Engineer: The target is the enamine deaminase RidA from Arthrobacter.

Target sequence: MTARESGVLQYKGLIGGGVDMEEAKAAARIASKNAVDAIEASPEGRRTILRVVQTTVYLACVEGFESHSQVADAASEYLRDRLGSQILGARVAIGVSSLPGGSPVEIQLTATARTVIGENPRAGS

Starting minibinder: HSAEIEREEGGAYMRLRLEVLDYDPETRVFEPRITATQSGGAELSPEFEAAIREMAREAFRRAL

Backbone model:
Amino acid sequence: MTARESGVLQYKGLIGGGVDMEEAKAAARIASKNAVDAIEASPEGRRTILRVVQTTVYLACVEGFESHSQVADAASEYLRDRLGSQILGARVAIGVSSLPGGSPVEIQLTATARTVIGENPRAGS
Amino acid sequence: HSAEIEREEGGAYMRLRLEVLDYDPETRVFEPRITATQSGGAELSPEFEAAIREMAREAFRRAL
Repeated sequence: MTARESGVLQYKGLIGGGVDMEEAKAAARIASKNAVDAIEASPEGRRTILRVVQTTVYLACVEGFESHSQVADAASEYLRDRLGSQILGARVAIGVSSLPGGSPVEIQLTATARTVIGENPRAGS
Repeated sequence: HSAEIEREEGGAYMRLRLEVLDYDPETRVFEPRITATQSGGAELSPEFEAAIREMAREAFRRAL
């Protein structure tokens, strides 16, 4: 068993209930990282994000929770630090009653990316 | 002109939707619109990341 088998940070519950603000912000940063990693994934390392069209942050929160922007700001800060502020676009934060798996945060990141498709062994260098 | 994949493992969830508007088969360069949806707030295992890369490769083929 590797040391990382149980090293996954996983937050379950509603923000303002079982999940506090710092945990919600951490979840938002991790979700943002995972979303960018998935968009950039390429065997040749050739997919480059050109512009983020929109970031939607879904927050599973208790009734009466009003600090959606504070949690969403953690995602925005991560994205700015990773991609640069000039690439970022609109950000929407939306409270919901629940998310899959009991997750407190879900990130939907829409971007355009320059993509090169190539598995030609004789393609020029 | 679009493809979608998703995978769930141990509370981590990822969905990718790719929309290809223009593709030049001669240059093999294009600028898709990609929407990644991630919930769970969990660091992904290396196995999950590898599966996402493979599924994304297939999704690009479908989207073309």

Analyst: All structures and binding effects here are computed predictions, not experimental findings.

Engineer: What do the binder swaps p.Arg15Lys, p.Leu16Met and p.Phe30Pro do?

Analyst: Arg15 grazes target Gln108, Leu16 touches target Ala38, and Phe30 contacts target Ile117 and pairs backbones with Thr115. Predicted binding is greatly reduced. No reliable pose emerges. Proline lacks a backbone NH and may disrupt strand pairing, though its effect isn't isolated.

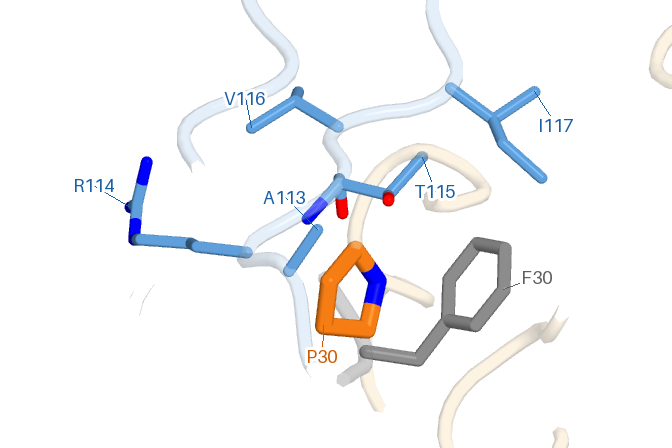
p.Phe30Pro overlaid on the parent's pose near target Thr115 and Ile117, with the old side chain gray, the new orange and the target blue. In every panel, a dashed line is a polar contact in that particular model; some don't hold up in repeat predictions, and the text doesn't count them.

Engineer: What about p.Phe30His, p.Arg33His and p.Thr35Ile?

Analyst: Along the strand from Phe30, Arg33 touches target Thr110, while Thr35 hydrogen-bonds to it and contacts target Gln108. Again, predicted binding is sharply reduced. Without a trustworthy pose, the cause stays unclear.

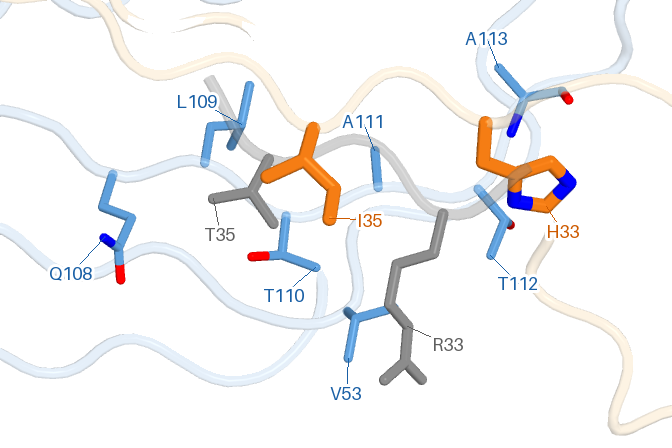
p.Thr35Ile and p.Arg33His overlaid on the parent's pose near target Gln108 and Thr110.

Engineer: And p.Met14Phe with p.Ala42Ile?

Analyst: Met14 rests against target Asn34 and Ala38. Ala42 touches target Gln10, and its backbone bonds to Leu9 and Asn34. The pair leaves predicted binding much reduced. Phe14 keeps only Ala38 and Ile42 only Gln10, suggesting that added bulk unseats the binder's loop.

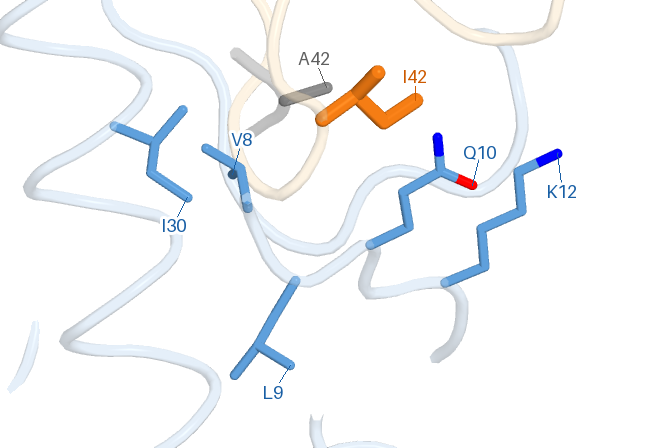
p.Ala42Ile near target Leu9 and Gln10.

Engineer: How do p.Glu31Asp and p.Pro32Val fare?

Analyst: Glu31 contacts target Leu50 and Arg114, and Pro32 pairs backbones with target Ala113. Predicted binding is improved, making this the parent for further swaps. Asp31 forms a salt bridge with Arg114, and Val32 adds packing against Ala113. Charge pairing and valine's preference for strands could both help.

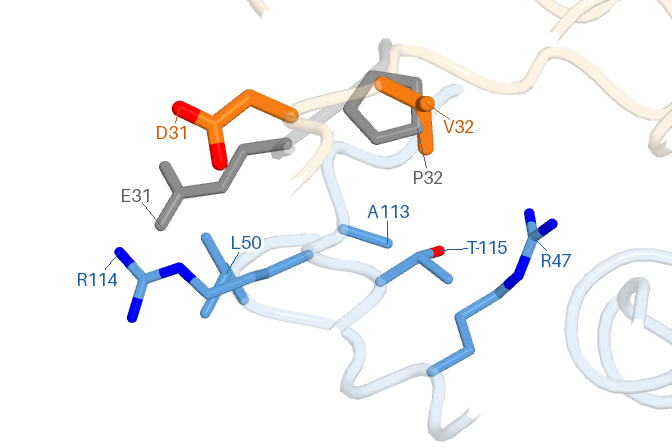
p.Pro32Val and p.Glu31Asp beside target Ala113 and Arg114.

Engineer: What happens with p.Val29Ala, p.Ala36Glu and p.Ser39Leu?

Analyst: Val29 touches target Arg114, Ala36 target Ala35 and Ile39, and Ser39 target Glu106. Predicted binding is strongly reduced. Those contacts persist, and Leu39 adds target Pro100 and Ser103. Glu36 puts a charge against nonpolar residues, a plausible cause.

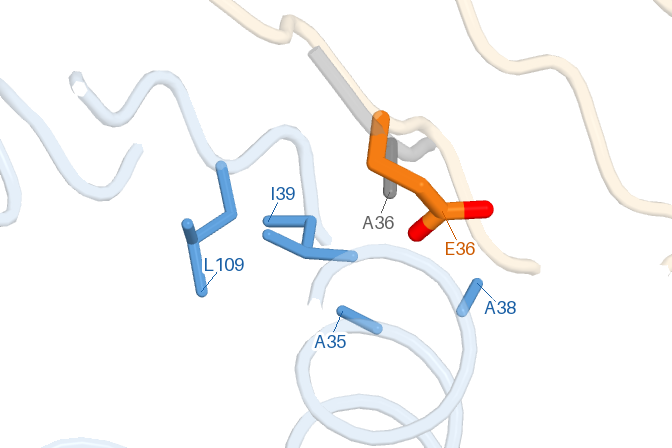
p.Ala36Glu facing target Ala35 and Ile39.

Engineer: And p.Arg33Val, p.Gly41Asp and p.Arg53Leu?

Analyst: Arg33 contacts target Thr110, Gly41 skims the target around Leu9, and Arg53 brushes target Ala41, Ser42 and Pro43. Predicted binding is essentially unchanged, so the parent stays. Asp41 bonds to the target backbone at Gln10 and Tyr11, and Leu53 packs more closely, but Val33 makes little contact. Gains and losses may cancel.

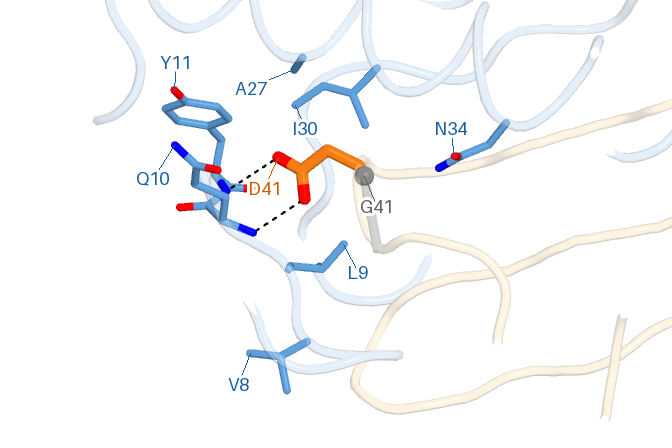
p.Gly41Asp near target Gln10, Tyr11 and Ile30.

Engineer: What comes of p.Ile34Val, p.Arg53Val and p.Phe60Tyr?

Analyst: Ile34 touches target Ile39 and Arg47, Arg53 has those same glancing contacts, and Phe60 meets target Thr115. With predicted binding improved, this becomes the parent. Val34 keeps Ile39 but releases Arg47, which now hydrogen-bonds to binder Tyr60. The tyrosine also reaches target Pro43 and Ile117, and Val53 covers target Ala41 through Pro43. The smaller Val34 may leave Arg47 room to meet the new hydroxyl.

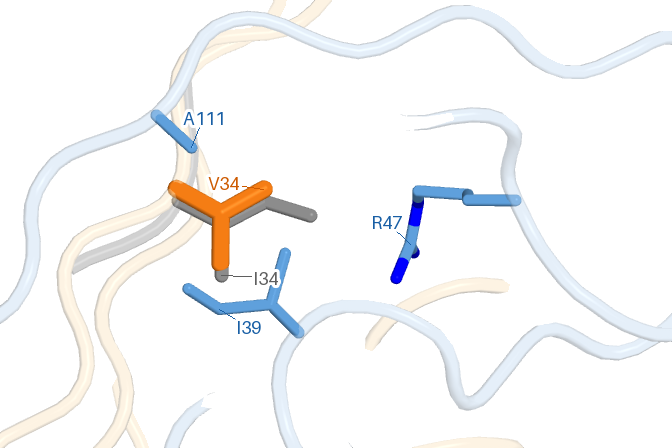
p.Ile34Val beside target Ile39 and Arg47.

Engineer: How about p.Leu18Phe and p.Leu21Phe?

Analyst: Leu18 grazes target Arg47, and Leu21 has no lasting target contact. Predicted binding is greatly reduced. Phe18 finds no stable partner, and Phe21 just reaches target Thr112. These contacts don't explain the drop, though the rings might disturb the binder's own packing.

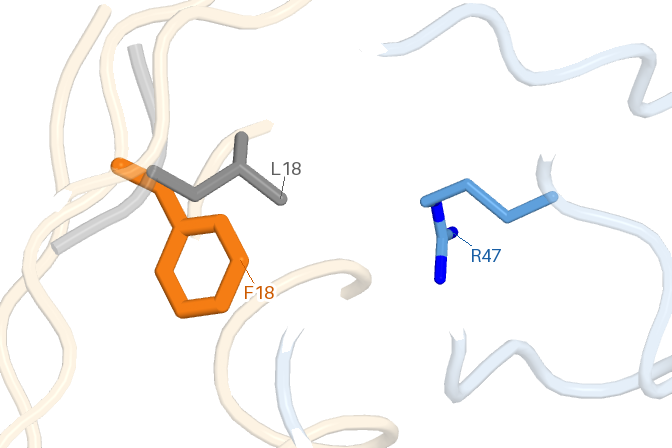
p.Leu18Phe with target Arg47.

Engineer: What of p.Gly10Phe and p.Val32Thr?

Analyst: Gly10 brushes target Val8 and Leu9, while Val32 packs and pairs with target Ala113. This round leaves predicted binding about the same, and neither swap is kept. Phe10 rests on Val8, and Thr32 trades packing for another hydrogen bond to Ala113, perhaps an even exchange.

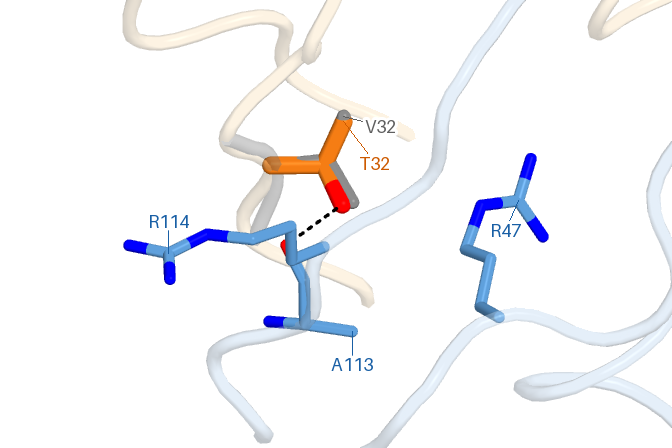
p.Val32Thr beside target Ala113.

Engineer: And p.Ala36Thr with p.Leu64Phe?

Analyst: Ala36 faces target Ala35 and Ile39, and Leu64 touches target Ile117. Predicted binding is effectively unchanged, and the parent stands. Thr36 preserves the contacts, while Phe64 loses Ile117. Position 36 apparently tolerates a small, neutral alternative.

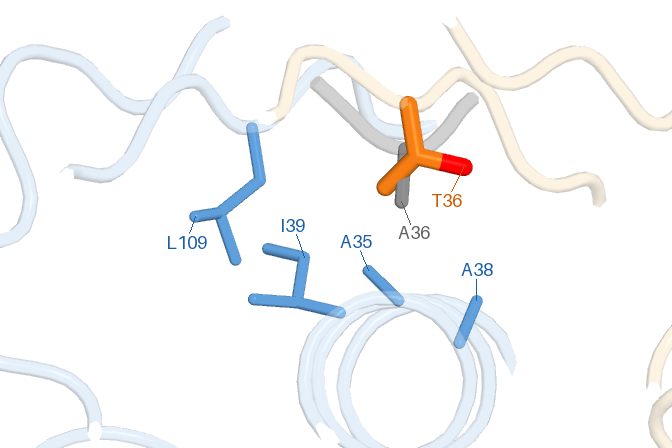
p.Ala36Thr facing target Ala35 and Ile39.

Engineer: Do p.Arg28Met and p.Arg57Trp matter?

Analyst: Arg28 pairs backbones with target Ile117, and Arg57 lies against target Pro43. Predicted binding holds roughly level, so neither carries forward. Both new side chains contact Ile117, but backbone hydrogen bonds from binder Gly40 and Leu44 disappear, possibly offsetting that.

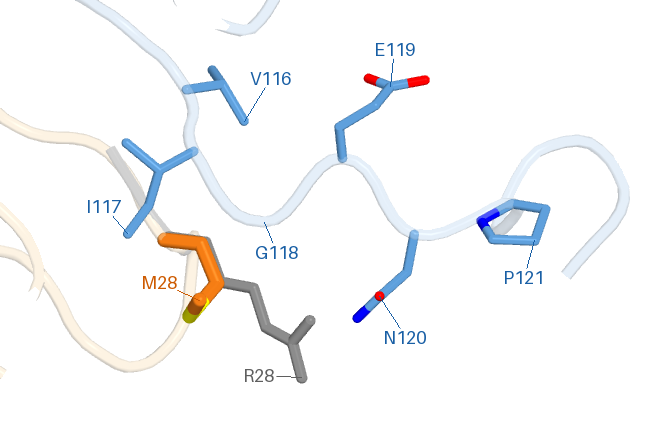
p.Arg28Met near target Ile117.

Engineer: What about p.Leu16Lys, p.Asp31Asn and p.Val32Ala?

Analyst: Leu16 touches target Ala38, Asp31 bridges to target Arg114, and Val32 sits against target Ala113. Here predicted binding is severely reduced. The salt bridge and valine packing vanish. Lys16 bonds to the target backbone at Ala38 and Ala41 but brings positive charge near target Arg47. Any of these swaps could contribute.

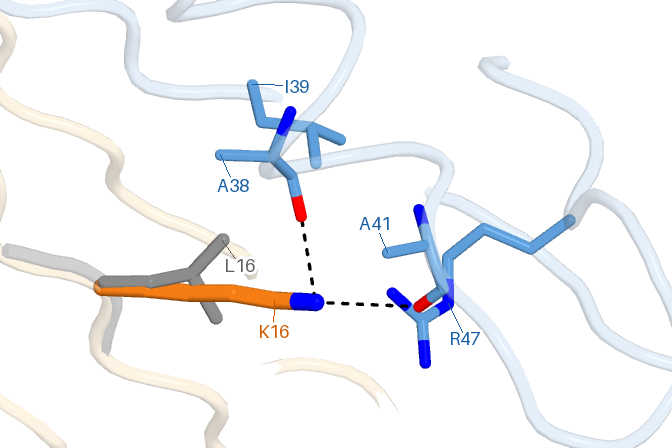
p.Leu16Lys near target Ala38, Ala41 and Arg47.

Engineer: And p.Phe30His, p.Leu44Ile and p.Arg57Val?

Analyst: Phe30 contacts target Thr115 and Ile117, and Arg57 target Pro43. Leu44 touches target Asp37 and Ala38, with a backbone bond to Asn34. Predicted binding is reduced. His30 and Val57 retain their partners, but Ile44 merely rests against Asn34, so the loop may be less well anchored.

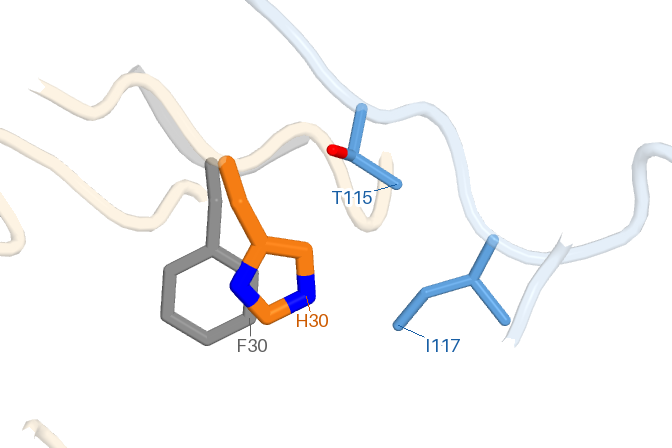
p.Phe30His beside target Thr115 and Ile117.

Engineer: How does the round with p.Val34Ile, p.Thr37Ser and p.Gly41Ala go?

Analyst: Val34 touches target Ile39, Thr37 contacts target Glu106 and bonds to Gln108, and Gly41 skims the target around Leu9. The result is reduced predicted binding. Ala41 gains target Tyr11 and Ile30, Ser37 loses Glu106, and Ile34 meets target Arg47 again. Crowding there or losing threonine's methyl could be responsible.

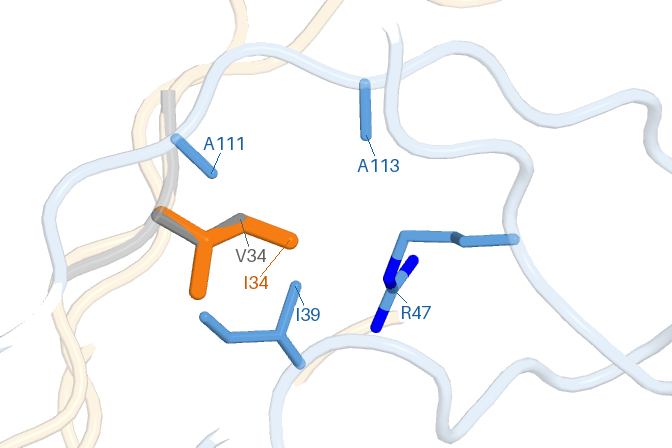
p.Val34Ile near target Ile39 and Arg47.

Engineer: What do p.Leu16Asn, p.Arg33Leu and p.Gly41Asn give?

Analyst: Leu16 touches target Ala38, Arg33 target Thr110, and Gly41 has only glancing contacts. Predicted binding is improved, and all three enter the parent. Asn41 pairs backbones with target Gln10 and contacts Leu9 and Ser103. Leu33 spans target Thr110 and Thr112, while Asn16 scarcely reaches Ala38. The added loop and strand contacts probably help, though no swap is isolated.

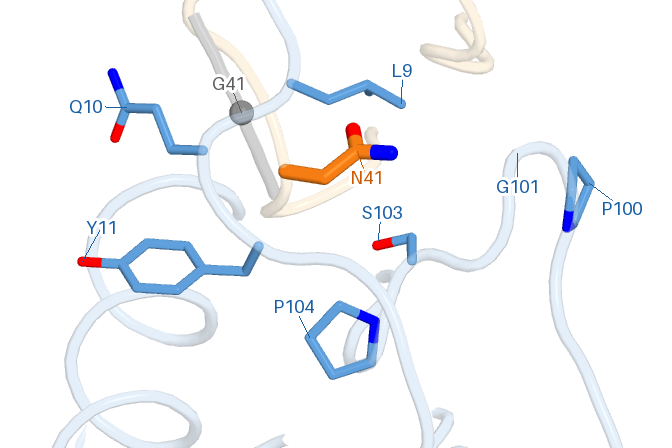
p.Gly41Asn among target Leu9, Gln10 and Ser103.

Engineer: And p.Asn16Leu, p.Val34Ile and p.Thr37Ser?

Analyst: Asn16 grazes target Ala38, Val34 touches target Ile39, and Thr37 engages target Glu106 and Gln108. Predicted binding is reduced. Leu16 regains Ala38, Ile34 adds target Arg47, and Ser37 loses Glu106. Ile34 and Ser37 now share two setbacks, casting suspicion on the pair without separating them.

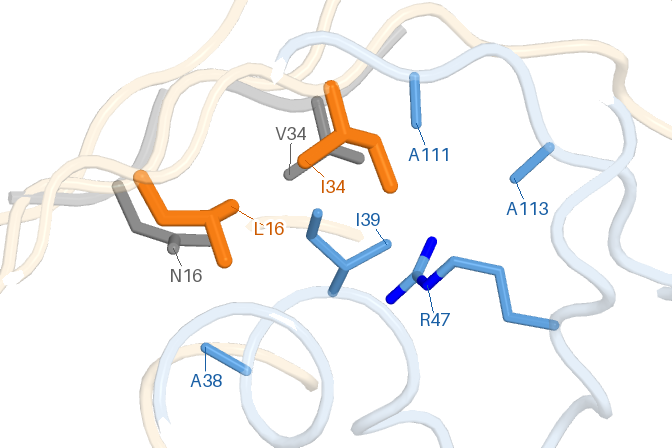
p.Val34Ile and p.Asn16Leu near target Ala38, Ile39 and Arg47.

Engineer: Which design is best overall?

Analyst: The current parent, with predicted binding greatly improved over the start: HSAEIEREEGGAYMRNRLEVLDYDPETRVFDVLVTATQSGNAELSPEFEAAIVEMAREAYRRAL

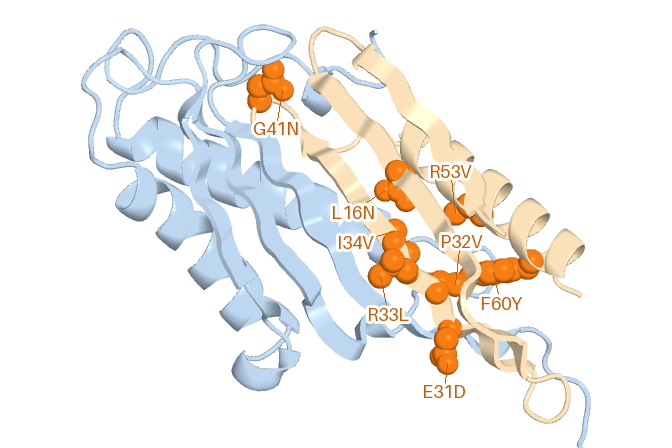
The final complex, with the target pale blue, the binder pale orange and side chains changed from the start as orange spheres.

Engineer: So what does this target want?

Analyst: The predictions favor a binder strand, positions 28 to 38, pairing backbones with the target from Ile117 to Ile107. Along it they favor Asp31 opposite target Arg114, valine or threonine at 32, leucine at 33, valine at 34, threonines at 35 and 37, and a small, neutral residue at 36.

In the binder's loop, they favor Asn41 near target Gln10, with Ala42 and Leu44 holding target Asn34. On its helix, they favor nonpolar Val53 against target Ala41 through Pro43, and Tyr60 bonding to target Arg47.

They disfavor designs with proline at binder position 30, glutamate at 36, lysine at 16, aromatic rings at 18 and 21, added bulk at 14 and 42, or Ile34 with Ser37. Because the swaps come in groups, each single-position preference remains an inference.